The target was a glutamine amidotransferase domain-containing protein from Bacteroidota.

Target sequence: MVTIINFGSKKTPLIASVVASCGKENRIVNWDDCIDDDLKSATKLIFSGSPTMFTQADLDPYISKFSFIKNGQIPVLAICFGHQLMGILHGATIFRGEEVRTENKIRVLKKDTLFDGLFPTCEMKEDHTEGISLPAGFIHLATSASYTNEAMRHPTLPLWGVQFHPEVSGSNGEKLIGNFLR

Starting minibinder sequence: QTMRELIEEAKDYNDAELDVFMEDFYEVVEQLGDEADDRMMIAAYDGIEALQKGDEDELERIMEKYRPQ

The predicted pose of the binder on its target:
């Protein structure tokens, strides 16, 4: 069971569609309704985006509820807002950047399994105004001309974050989500 | 060997040739170990872009920022 944690993105149903197209059972759980039993039934987690701005929100509910991913028991792919939350949980800094609402060339820096078949560059859709620094010790997987931390991975745990939206990036995004689901 | 010397051949490459070049360049970075491979990859991506645009000032800035020795 792939459990999709919904942080409020209108794109969250498209995450579910991609997961289903990969032949995986999935369900969507709203982040504020998420309980321990939701996690115990999950083999993998995907964190959605959100219209919520971290520079304008109280972080404590998110930190309190999702610090458990640092235990590394469940693989996580964190998308956009989720990527930023993963960064915050590991000591990274949120900052307001330029608005990015377009397709962007992602420059892959390492042949991580998440990017299998996507090296050296791939086009992905972006939709963000905030950025996240690379947490200390995280592996920097990708960059772009306009933004540094396009993708990252925990050095030892199965935790990946991407700033772009694979769920609306066509075959490139489907490939990336499929790579995570293997 | 300087980063500029390593990427000079890519000046006139099309997208497919650049993909092959970056595959080969990555193998070189891998053989050197982990300590600076994301910095080398970033410098290569930025340096090739500057080189292809003929932006010598940007290329010089990139090469000065990255010094392997």
């Amino acid at each position: 069971m792939v459990t999709i944690i919904n942080f409020g993105s209108k794109k969250t149903p498209l995450i579910a569609s991609v997961v289903a197209s990969c032949g995986k059972e999935n369900r969507i759980v709203n982040w504020d309704d998420c309980i321990d039993d939701d996690l115990k039934s999950a083999t993998k987690l995907i964190f959605s985006g959100s219209p919520t701005m971290f520079t304008q929100a109280d972080l404590d509910p998110y930190i309190s509820k999702f610090s458990f991913i640092k235990n590394g028991q469940i693989p996580v792919l964190a998308i956009c807002f989720g990527h930023q939350l993963m960064g915050i949980l590991h000591g990274a800094t949120i900052f307001r950047g330029e608005e990015v609402r377009t397709e962007n060339k992602i420059r892959v820096l390492k042949k991580d399994t998440l990017f299998d078949g996507l090296f050296p560059t791939c086009e992905m859709k972006e939709d963000h105004t905030e950025g996240i620094s690379l947490p200390a010790g995280f592996i920097h997987l990708a960059t772009s001309a306009s933004y540094t931390n396009e993708a990252m991975r925990h050095p030892t745990l199965p935790l990946w974050g991407v700033q772009f939206h694979p769920e609306v990036s066509g075959s490139n995004g489907e490939k990336l989500i499929g790579n995570f689901l293997r | 060997q300087t980063m500029r010397e390593l990427i000079e051949e890519a000046k006139d490459y099309n997208d497919a040739e650049l993909d092959v070049f970056m595959e080969d360049f990555y193998e070189v970075v891998e053989q050197l170990g982990d300590e600076a491979d994301d910095r080398m990859m970033i410098a290569a991506y930025d340096g090739i872009e500057a080189l292809q645009k003929g932006d010598e000032d940007e290329l010089e800035r990139i090469m000065e920022k990255y010094r392997p020795q």

All structures, and every judgment of whether a substitution strengthened, weakened or preserved binding, came from computation rather than measurement.

Round 1 combined M22V and I42S, which together appeared to disfavor predicted binding strongly. In the starting design, binder Met22 on helix 2 had rested against target Pro120, and binder Ile42 on helix 3 against target Leu109. The variant could not be placed reliably on the target. Shortening one nonpolar side chain and making the other small and polar probably weakened the grip of both helices, although the effects could not be separated.

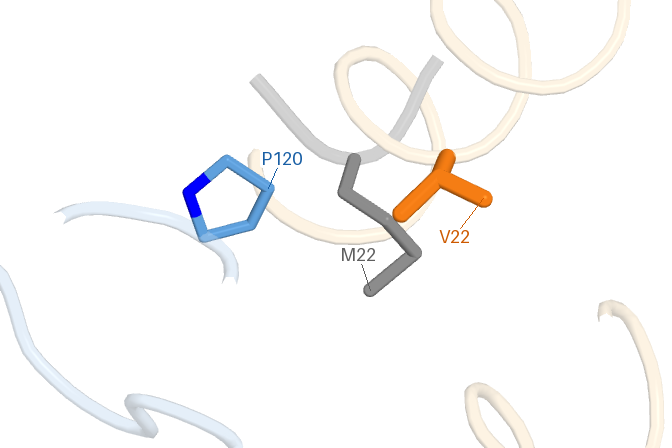
M22V near target Pro120, with the variant laid onto the earlier design's pose (old side chain gray, new side chain orange, target residues blue). These views use one predicted model apiece and draw its polar contacts as dashes; the description keeps to bonds found in a majority of the models.

Round 2 introduced D37Q, which raised the predicted affinity. Binder Asp37, on helix 3, had made no lasting contact with the target, whereas Gln37 lay against target Lys110. Glutamine is neutral and one methylene longer than aspartate, and the added reach may have brought this position into the interface. Although binder Met41 lost its contact with target Leu109, the variant became the incumbent.

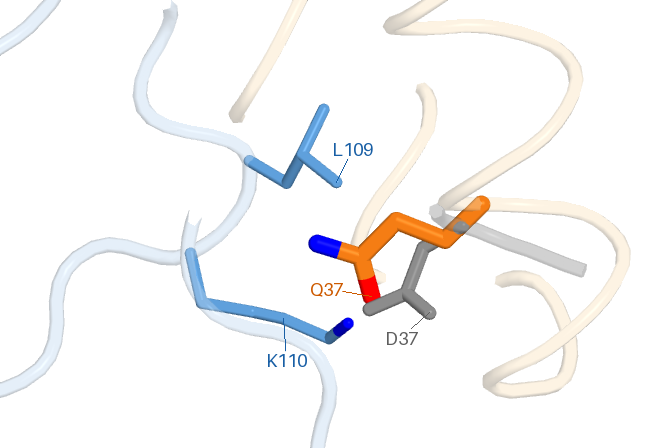
D37Q with target Leu109 and Lys110.

Round 3 tested Y13F, and the computed effect was inconsequential. Binder residue 13 lay in a loop and had no persistent contact with the target as either tyrosine or phenylalanine, so the deleted hydroxyl had no partner there to lose. The incumbent was retained.

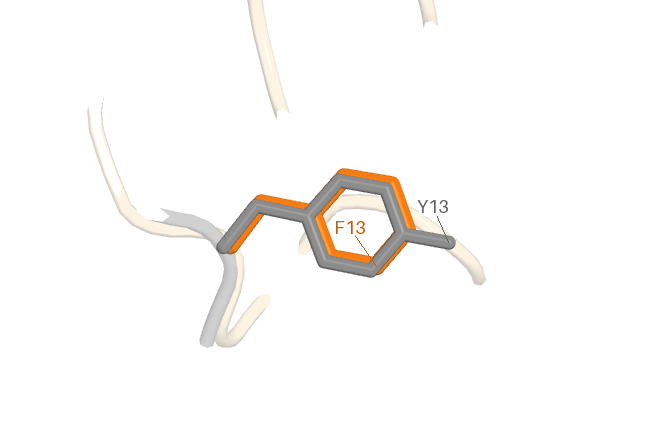
Y13F, with no target residue close enough to be drawn.

In round 4, the M41N/Y45V variant showed much poorer predicted binding and was discarded. Both positions were on helix 3. Binder Met41 had packed against target Phe119, while binder Tyr45 had covered target Arg107, Val108, Leu109, Pro120 and Thr121 and hydrogen-bonded to the backbone of Val108 and Pro120. No dependable binding pose emerged for the variant. Valine has neither the reach nor the hydroxyl of tyrosine, and asparagine is a poor substitute for methionine beside an aromatic ring, so either substitution could have contributed.

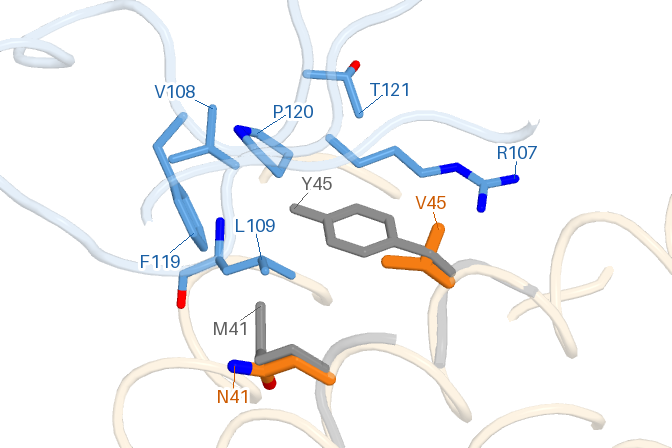
Y45V and M41N near target Arg107 to Leu109 and Phe119 to Thr121, with the variant laid onto the earlier design's pose.

Round 5 paired D19W with Y26Q on helix 2, a combination that appeared highly unfavorable for modelled binding. Binder Asp19 had touched target Pro120; Trp19 kept that contact, packed against Phe119 and hydrogen-bonded to its backbone. Binder Met41 also regained target Leu109. However, binder Tyr26 had lain across target Lys110, Lys111 and Phe119, with a hydrogen bond to the Lys111 backbone, and Gln26 reached only Phe119. Losing the tyrosine's broad ring and hydrogen bond plausibly outweighed the gains, and the incumbent stood.

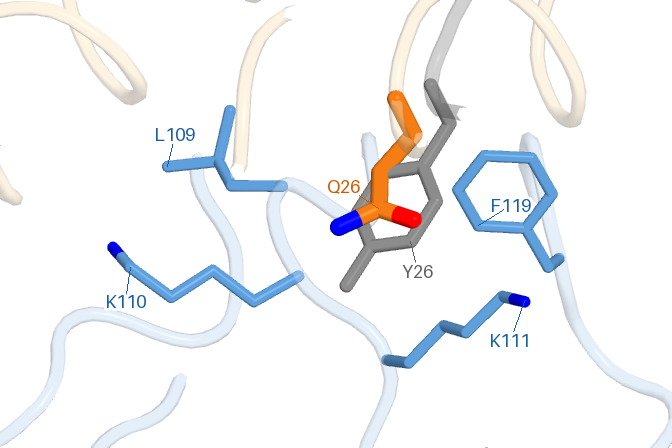
Y26Q with target Leu109, Lys110, Lys111 and Phe119.

Round 6 made D38A and E49D on helix 3, and the pair increased the predicted affinity. Binder Asp38 had formed a salt bridge with target Lys110, and binder Glu49 another with target Arg107. Both bridges disappeared: Ala38 only grazed target Leu109 and His140, and Asp49 scarcely reached Arg107. Elsewhere on the binder, Asp34 came to rest on target Ile139, Gln37 exchanged its Lys110 contact for a hydrogen bond to the Leu109 backbone, and Met41 recovered Leu109. Exposed salt bridges often contribute little because water competes for the charges, and the smaller side chains may have let the helix settle more closely. Both substitutions were carried forward.

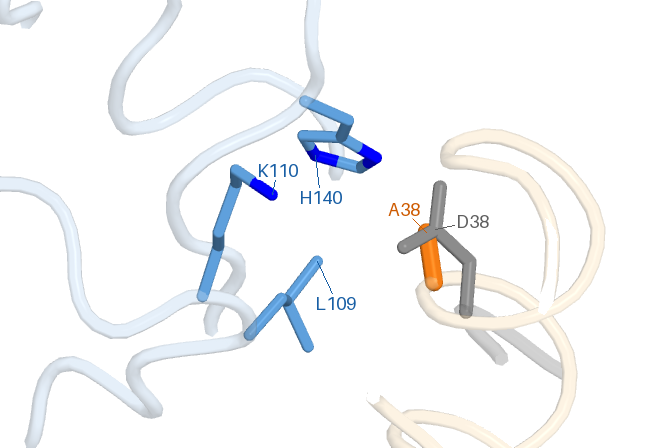
D38A with target Leu109, Lys110 and His140.

Round 7 tested M22Y with A38F, and the computed verdict was detrimental. Binder Tyr22 contacted target Pro120 as methionine had. Binder Phe38 lay against target Leu109, Lys110 and His140, engaging them more fully than alanine, and binder Tyr45 picked up target Thr121. Meanwhile, binder Asp34 and Met41 lost their contacts with target Ile139 and Leu109, respectively. One or both new rings may have propped helix 3 away from the surface, undoing packing gained in round 6. Neither was kept.

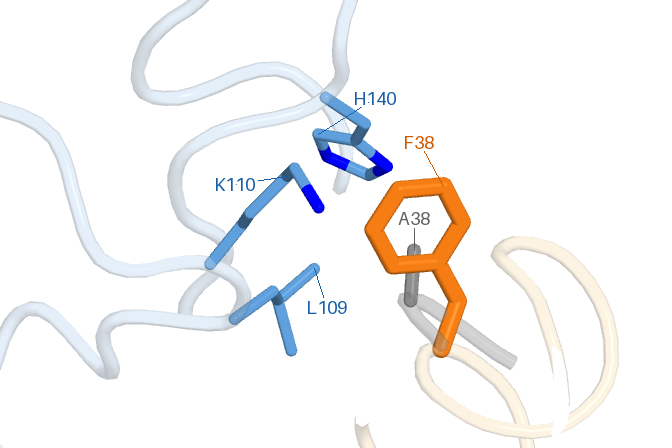
A38F with target Leu109, Lys110 and His140.

In round 8, the D19R/M22Q/D34P variant showed far weaker predicted binding and was set aside. The binder shifted on the target. Its residues 19 and 22 both left target Pro120, with Arg19 moving to Lys111 and Phe119, and Gln22 lying against Lys110 and hydrogen-bonding to the backbone of Val108 and Leu109. Binder Asp34 had held a salt bridge with target Lys110 and touched Ile139, whereas Pro34 did neither. Binder Asp15 and Leu18 moved onto target Pro120, Leu18 also meeting Phe119, but binder Glu23 lost Phe119 and Tyr26 lost Lys111. The new arrangement seemed a poor replacement for the original anchoring of helix 2.

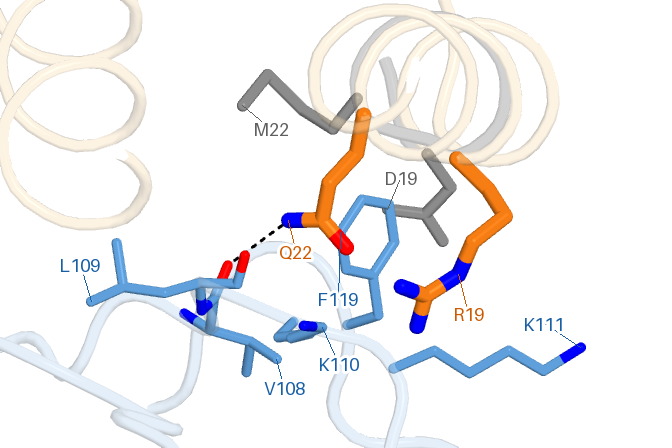
M22Q and D19R with target Val108 to Lys111 and Phe119, with the old binder laid onto the new pose.

Round 9 combined M22L and Y45E, which together were predicted to disfavor binding heavily. Binder Leu22 preserved the methionine's contact with target Pro120. Binder Glu45, however, touched only target Arg107, giving up the tyrosine's packing on Val108 and Leu109 and its hydrogen bonds to the backbone of Val108 and Pro120. This was the likelier cause, since a carboxylate cannot donate a hydrogen bond to a backbone carbonyl and is costly to bury among nonpolar groups. The incumbent remained.

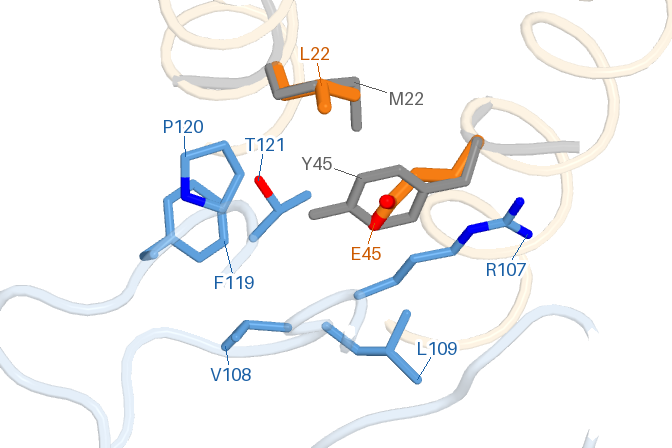
Y45E and M22L with target Arg107 to Leu109 and Phe119 to Thr121.

Round 10 introduced Y26R and M41S, which sharply lowered the modelled affinity. Binder Arg26 still touched target Lys111 and Phe119, but it lost the tyrosine's Lys110 contact and backbone hydrogen bond, and placed a positive charge near that of Lys111. Binder Met41 had spanned target Leu109 and Phe119; Ser41 reached only Leu109, hydrogen-bonding to its backbone, while binder Gln37 lost its own bond to that residue. Charge repulsion and thinner nonpolar packing probably both counted against the variant, which was dropped.

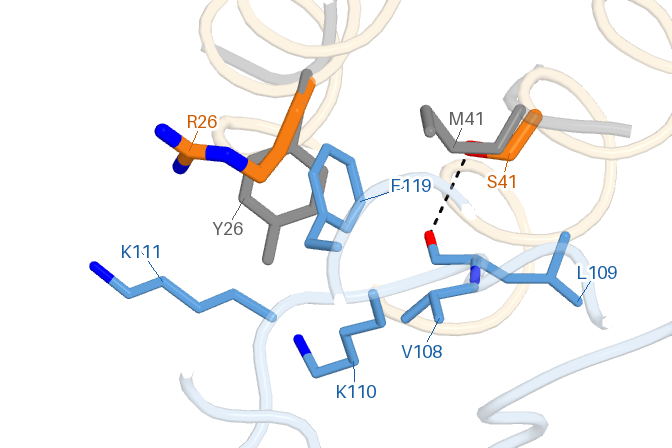
Y26R and M41S with target Val108 to Lys111 and Phe119.

Round 11 tested M22Q with Y26K, and the predicted effect was severely detrimental. The incumbent had used binder Met22 against target Pro120 and binder Tyr26 against target Lys110, Lys111 and Phe119. With both replaced, no trustworthy pose was obtained. Helix 2 had presumably lost much of its nonpolar face while acquiring a lysine that the target's lysines would repel. The incumbent was unchanged.

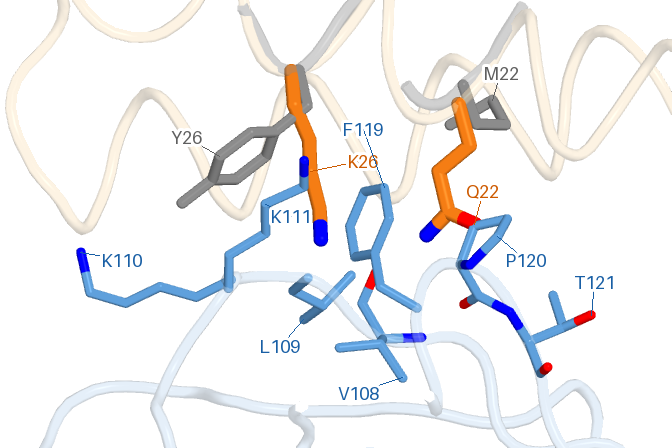
Y26K and M22Q near target Val108 to Lys111 and Phe119 to Thr121, with the variant laid onto the earlier design's pose.

In round 12, the E23M variant showed essentially unchanged predicted binding. Binder Glu23, on helix 2, had formed a salt bridge with target Lys111 and touched Phe119. Met23 gave up the bridge but lay against both Phe119 and Pro120, and binder Asp19 gained a hydrogen bond to target Thr121. These gains apparently balanced the lost ion pair, suggesting that either chemistry suited the position. Glu23 was retained.

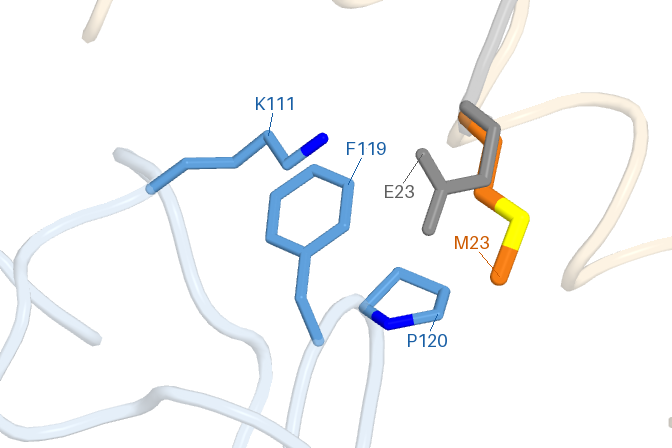
E23M with target Lys111, Phe119 and Pro120.

Round 13 paired Q1R with F25V, and together they appeared neutral for computed binding. Neither binder residue 1, at the amino terminus, nor residue 25, on helix 2, engaged the target steadily before or after substitution. Unlike its neighbor Tyr26, Phe25 was thus an aromatic residue outside the interface. The incumbent stayed in place.

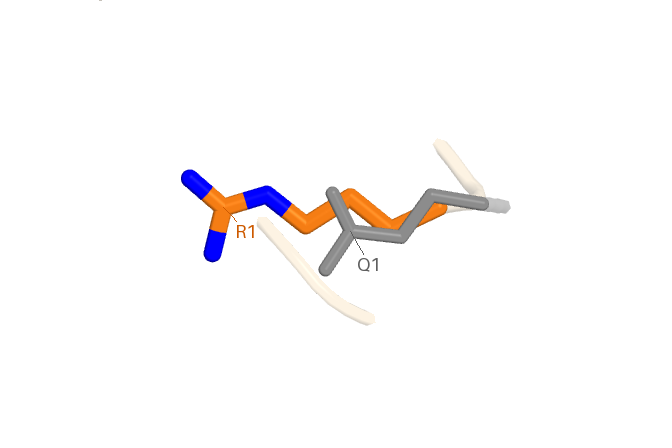
Q1R, with no target residue near enough to be drawn.

Round 14 made D19Y and I42L, which greatly reduced the predicted affinity. Binder Tyr19 touched target Pro120 as aspartate had, and binder Leu42 kept the isoleucine's contact with target Leu109 while adding Thr143. Binder Met22 gained target Phe119, and binder Asp34 lost target Ile139. These modest differences did not explain so large a decline, and neither substitution was kept.

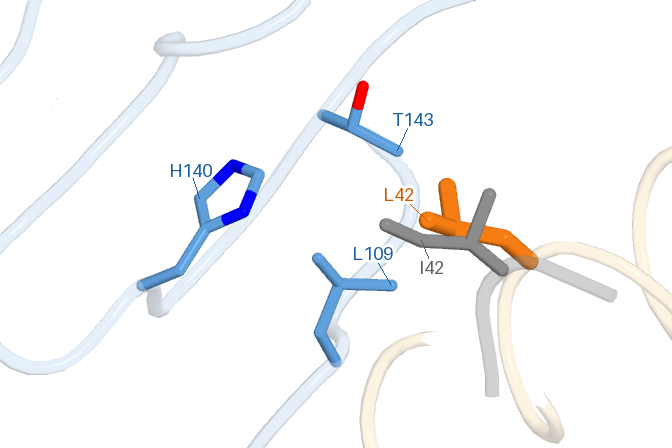
I42L with target Leu109, His140 and Thr143.

Round 15 tested L6I, M22I and I42M, and the computed verdict was beneficial. Binder residue 6, on helix 1, stayed clear of the target. Binder Ile22 packed against target Phe119 as well as Pro120, where methionine had met only the proline, and binder Met42 extended from target Leu109 to His140. A compact branched side chain at 22 and a longer, flexible one at 42 may each have fitted their patches better, although no substitution was tested alone. All three entered the incumbent.

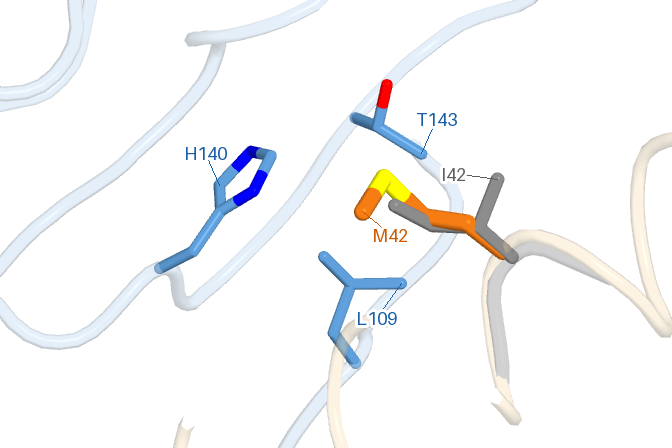
I42M with target Leu109, His140 and Thr143.

In round 16, the I22F/E35D/K53P variant showed much poorer predicted binding and was not adopted. Binder Phe22 touched target Phe119 and Pro120 just as isoleucine had, and binder Tyr45 gained packing on Pro120. Binder residues 35 and 53, on helix 3, had no stable target contact in either form. The contacts therefore offered no explanation. Proline lacks the amide hydrogen used in helical hydrogen bonding and may have disturbed helix 3, or the ring at 22 may have been too bulky.

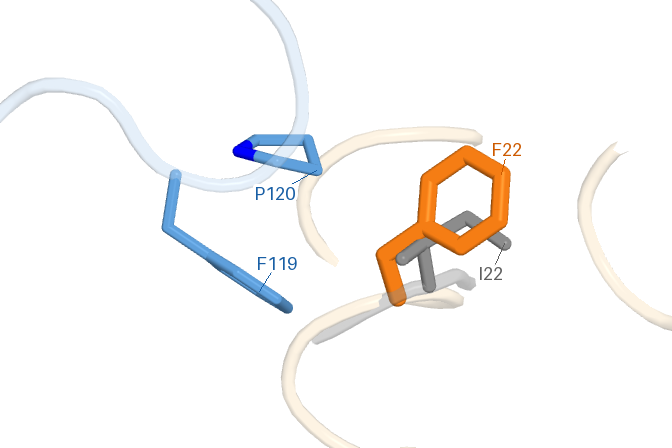
I22F with target Phe119 and Pro120.

Round 17 combined D19K, Y26F and D34K, which together appeared strongly unfavorable for predicted binding. Binder Lys19 stayed on target Pro120. Binder Phe26 preserved the packing on target Lys110, Lys111 and Phe119 but, lacking a hydroxyl, lost the hydrogen bond to the Lys111 backbone. Binder Lys34 forfeited the aspartate's salt bridge with target Lys110 and only brushed Ile139. Also lost were the binder's Glu23 bridge to Lys111, Gln37 bond to Leu109 and Met41 contact with Phe119. The missing hydroxyl and the charge reversals beside a lysine-bearing loop were both plausible causes. The incumbent was kept.

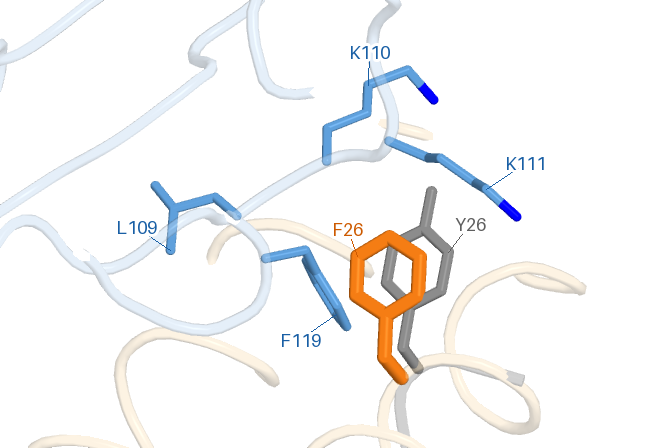
Y26F with target Leu109, Lys110, Lys111 and Phe119.

Round 18 introduced Y26H, Y45T and D46Q, which lowered the predicted affinity steeply. Binder His26 retained packing on target Lys111 and Phe119, but not the Lys110 contact or the backbone hydrogen bond. Binder Thr45 touched only target Arg107, losing the tyrosine's other packing and its backbone bonds. Binder Gln46 traded the aspartate's salt bridge with Arg107 for hydrogen bonds to target Thr143 and the Ser144 backbone. Binder Asp15, Asp19 and Ile22 found new partners in target Lys105, Thr121 and Arg107, respectively, while binder Ile22 left Phe119, Glu23 lost its Lys111 bridge and Asp34 left Ile139. The scattered gains seemed unable to replace the tyrosines, and the incumbent stood.

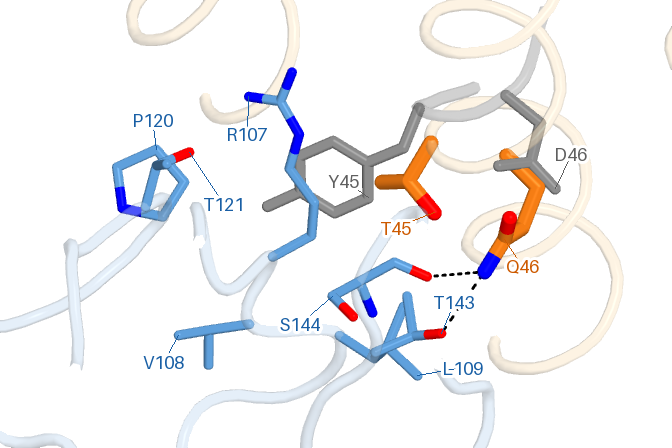
Y45T and D46Q with target Arg107 to Leu109, Pro120, Thr121, Thr143 and Ser144.

The best design overall was the round 15 variant, carrying L6I, M22I, D37Q, D38A, I42M and E49D. It was predicted to bind far better than the starting design, and its interface was modelled with confidence.

Final minibinder sequence: QTMREIIEEAKDYNDAELDVFIEDFYEVVEQLGDEAQARMMMAAYDGIDALQKGDEDELERIMEKYRPQ

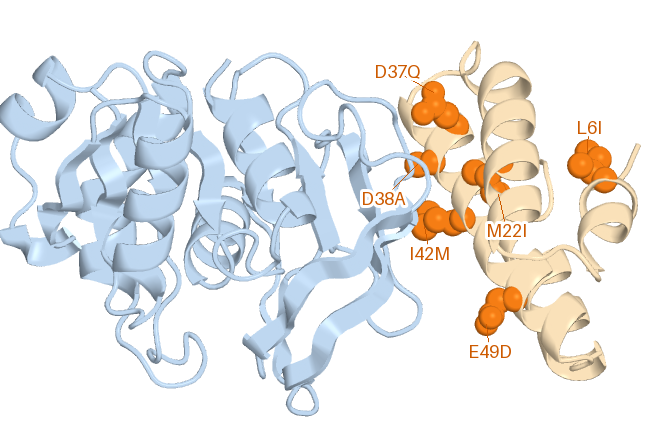
The whole final complex, with the target in pale blue, the binder in pale orange and side chains that differ from the start as orange spheres.

The predictions favored a binder whose helices 2 and 3 covered target Leu109, Phe119 and Pro120 and hydrogen-bonded to the nearby backbone. Binder Tyr26 and Tyr45 appeared central, each supplying a ring for packing and a hydroxyl for the backbone, at target Lys111 for the former and Val108 and Pro120 for the latter. Every variant replacing either fared far worse, though always with other substitutions present. Around them, the favored binder residues were nonpolar and of moderate size: Ile22 against Phe119 and Pro120, Met41 against Leu109 and Phe119, and Met42 against Leu109 and His140.

At the margins, the predictions favored binder Gln37, which bonded to the target Leu109 backbone, and the smaller pair Ala38 and Asp49. The best design kept binder Asp34 facing target Lys110, Asp46 facing Arg107 and Asp19 beside Pro120, while position 23 accepted glutamate or methionine. Salt bridges from 23, 38 and 49 were dispensable. The disfavored variants, all with multiple substitutions, suggested avoiding positive charges near target Lys110 and Lys111, polar residues at binder positions 22 and 41, aromatic bulk at 19, 22 and 38, and proline in helix 3.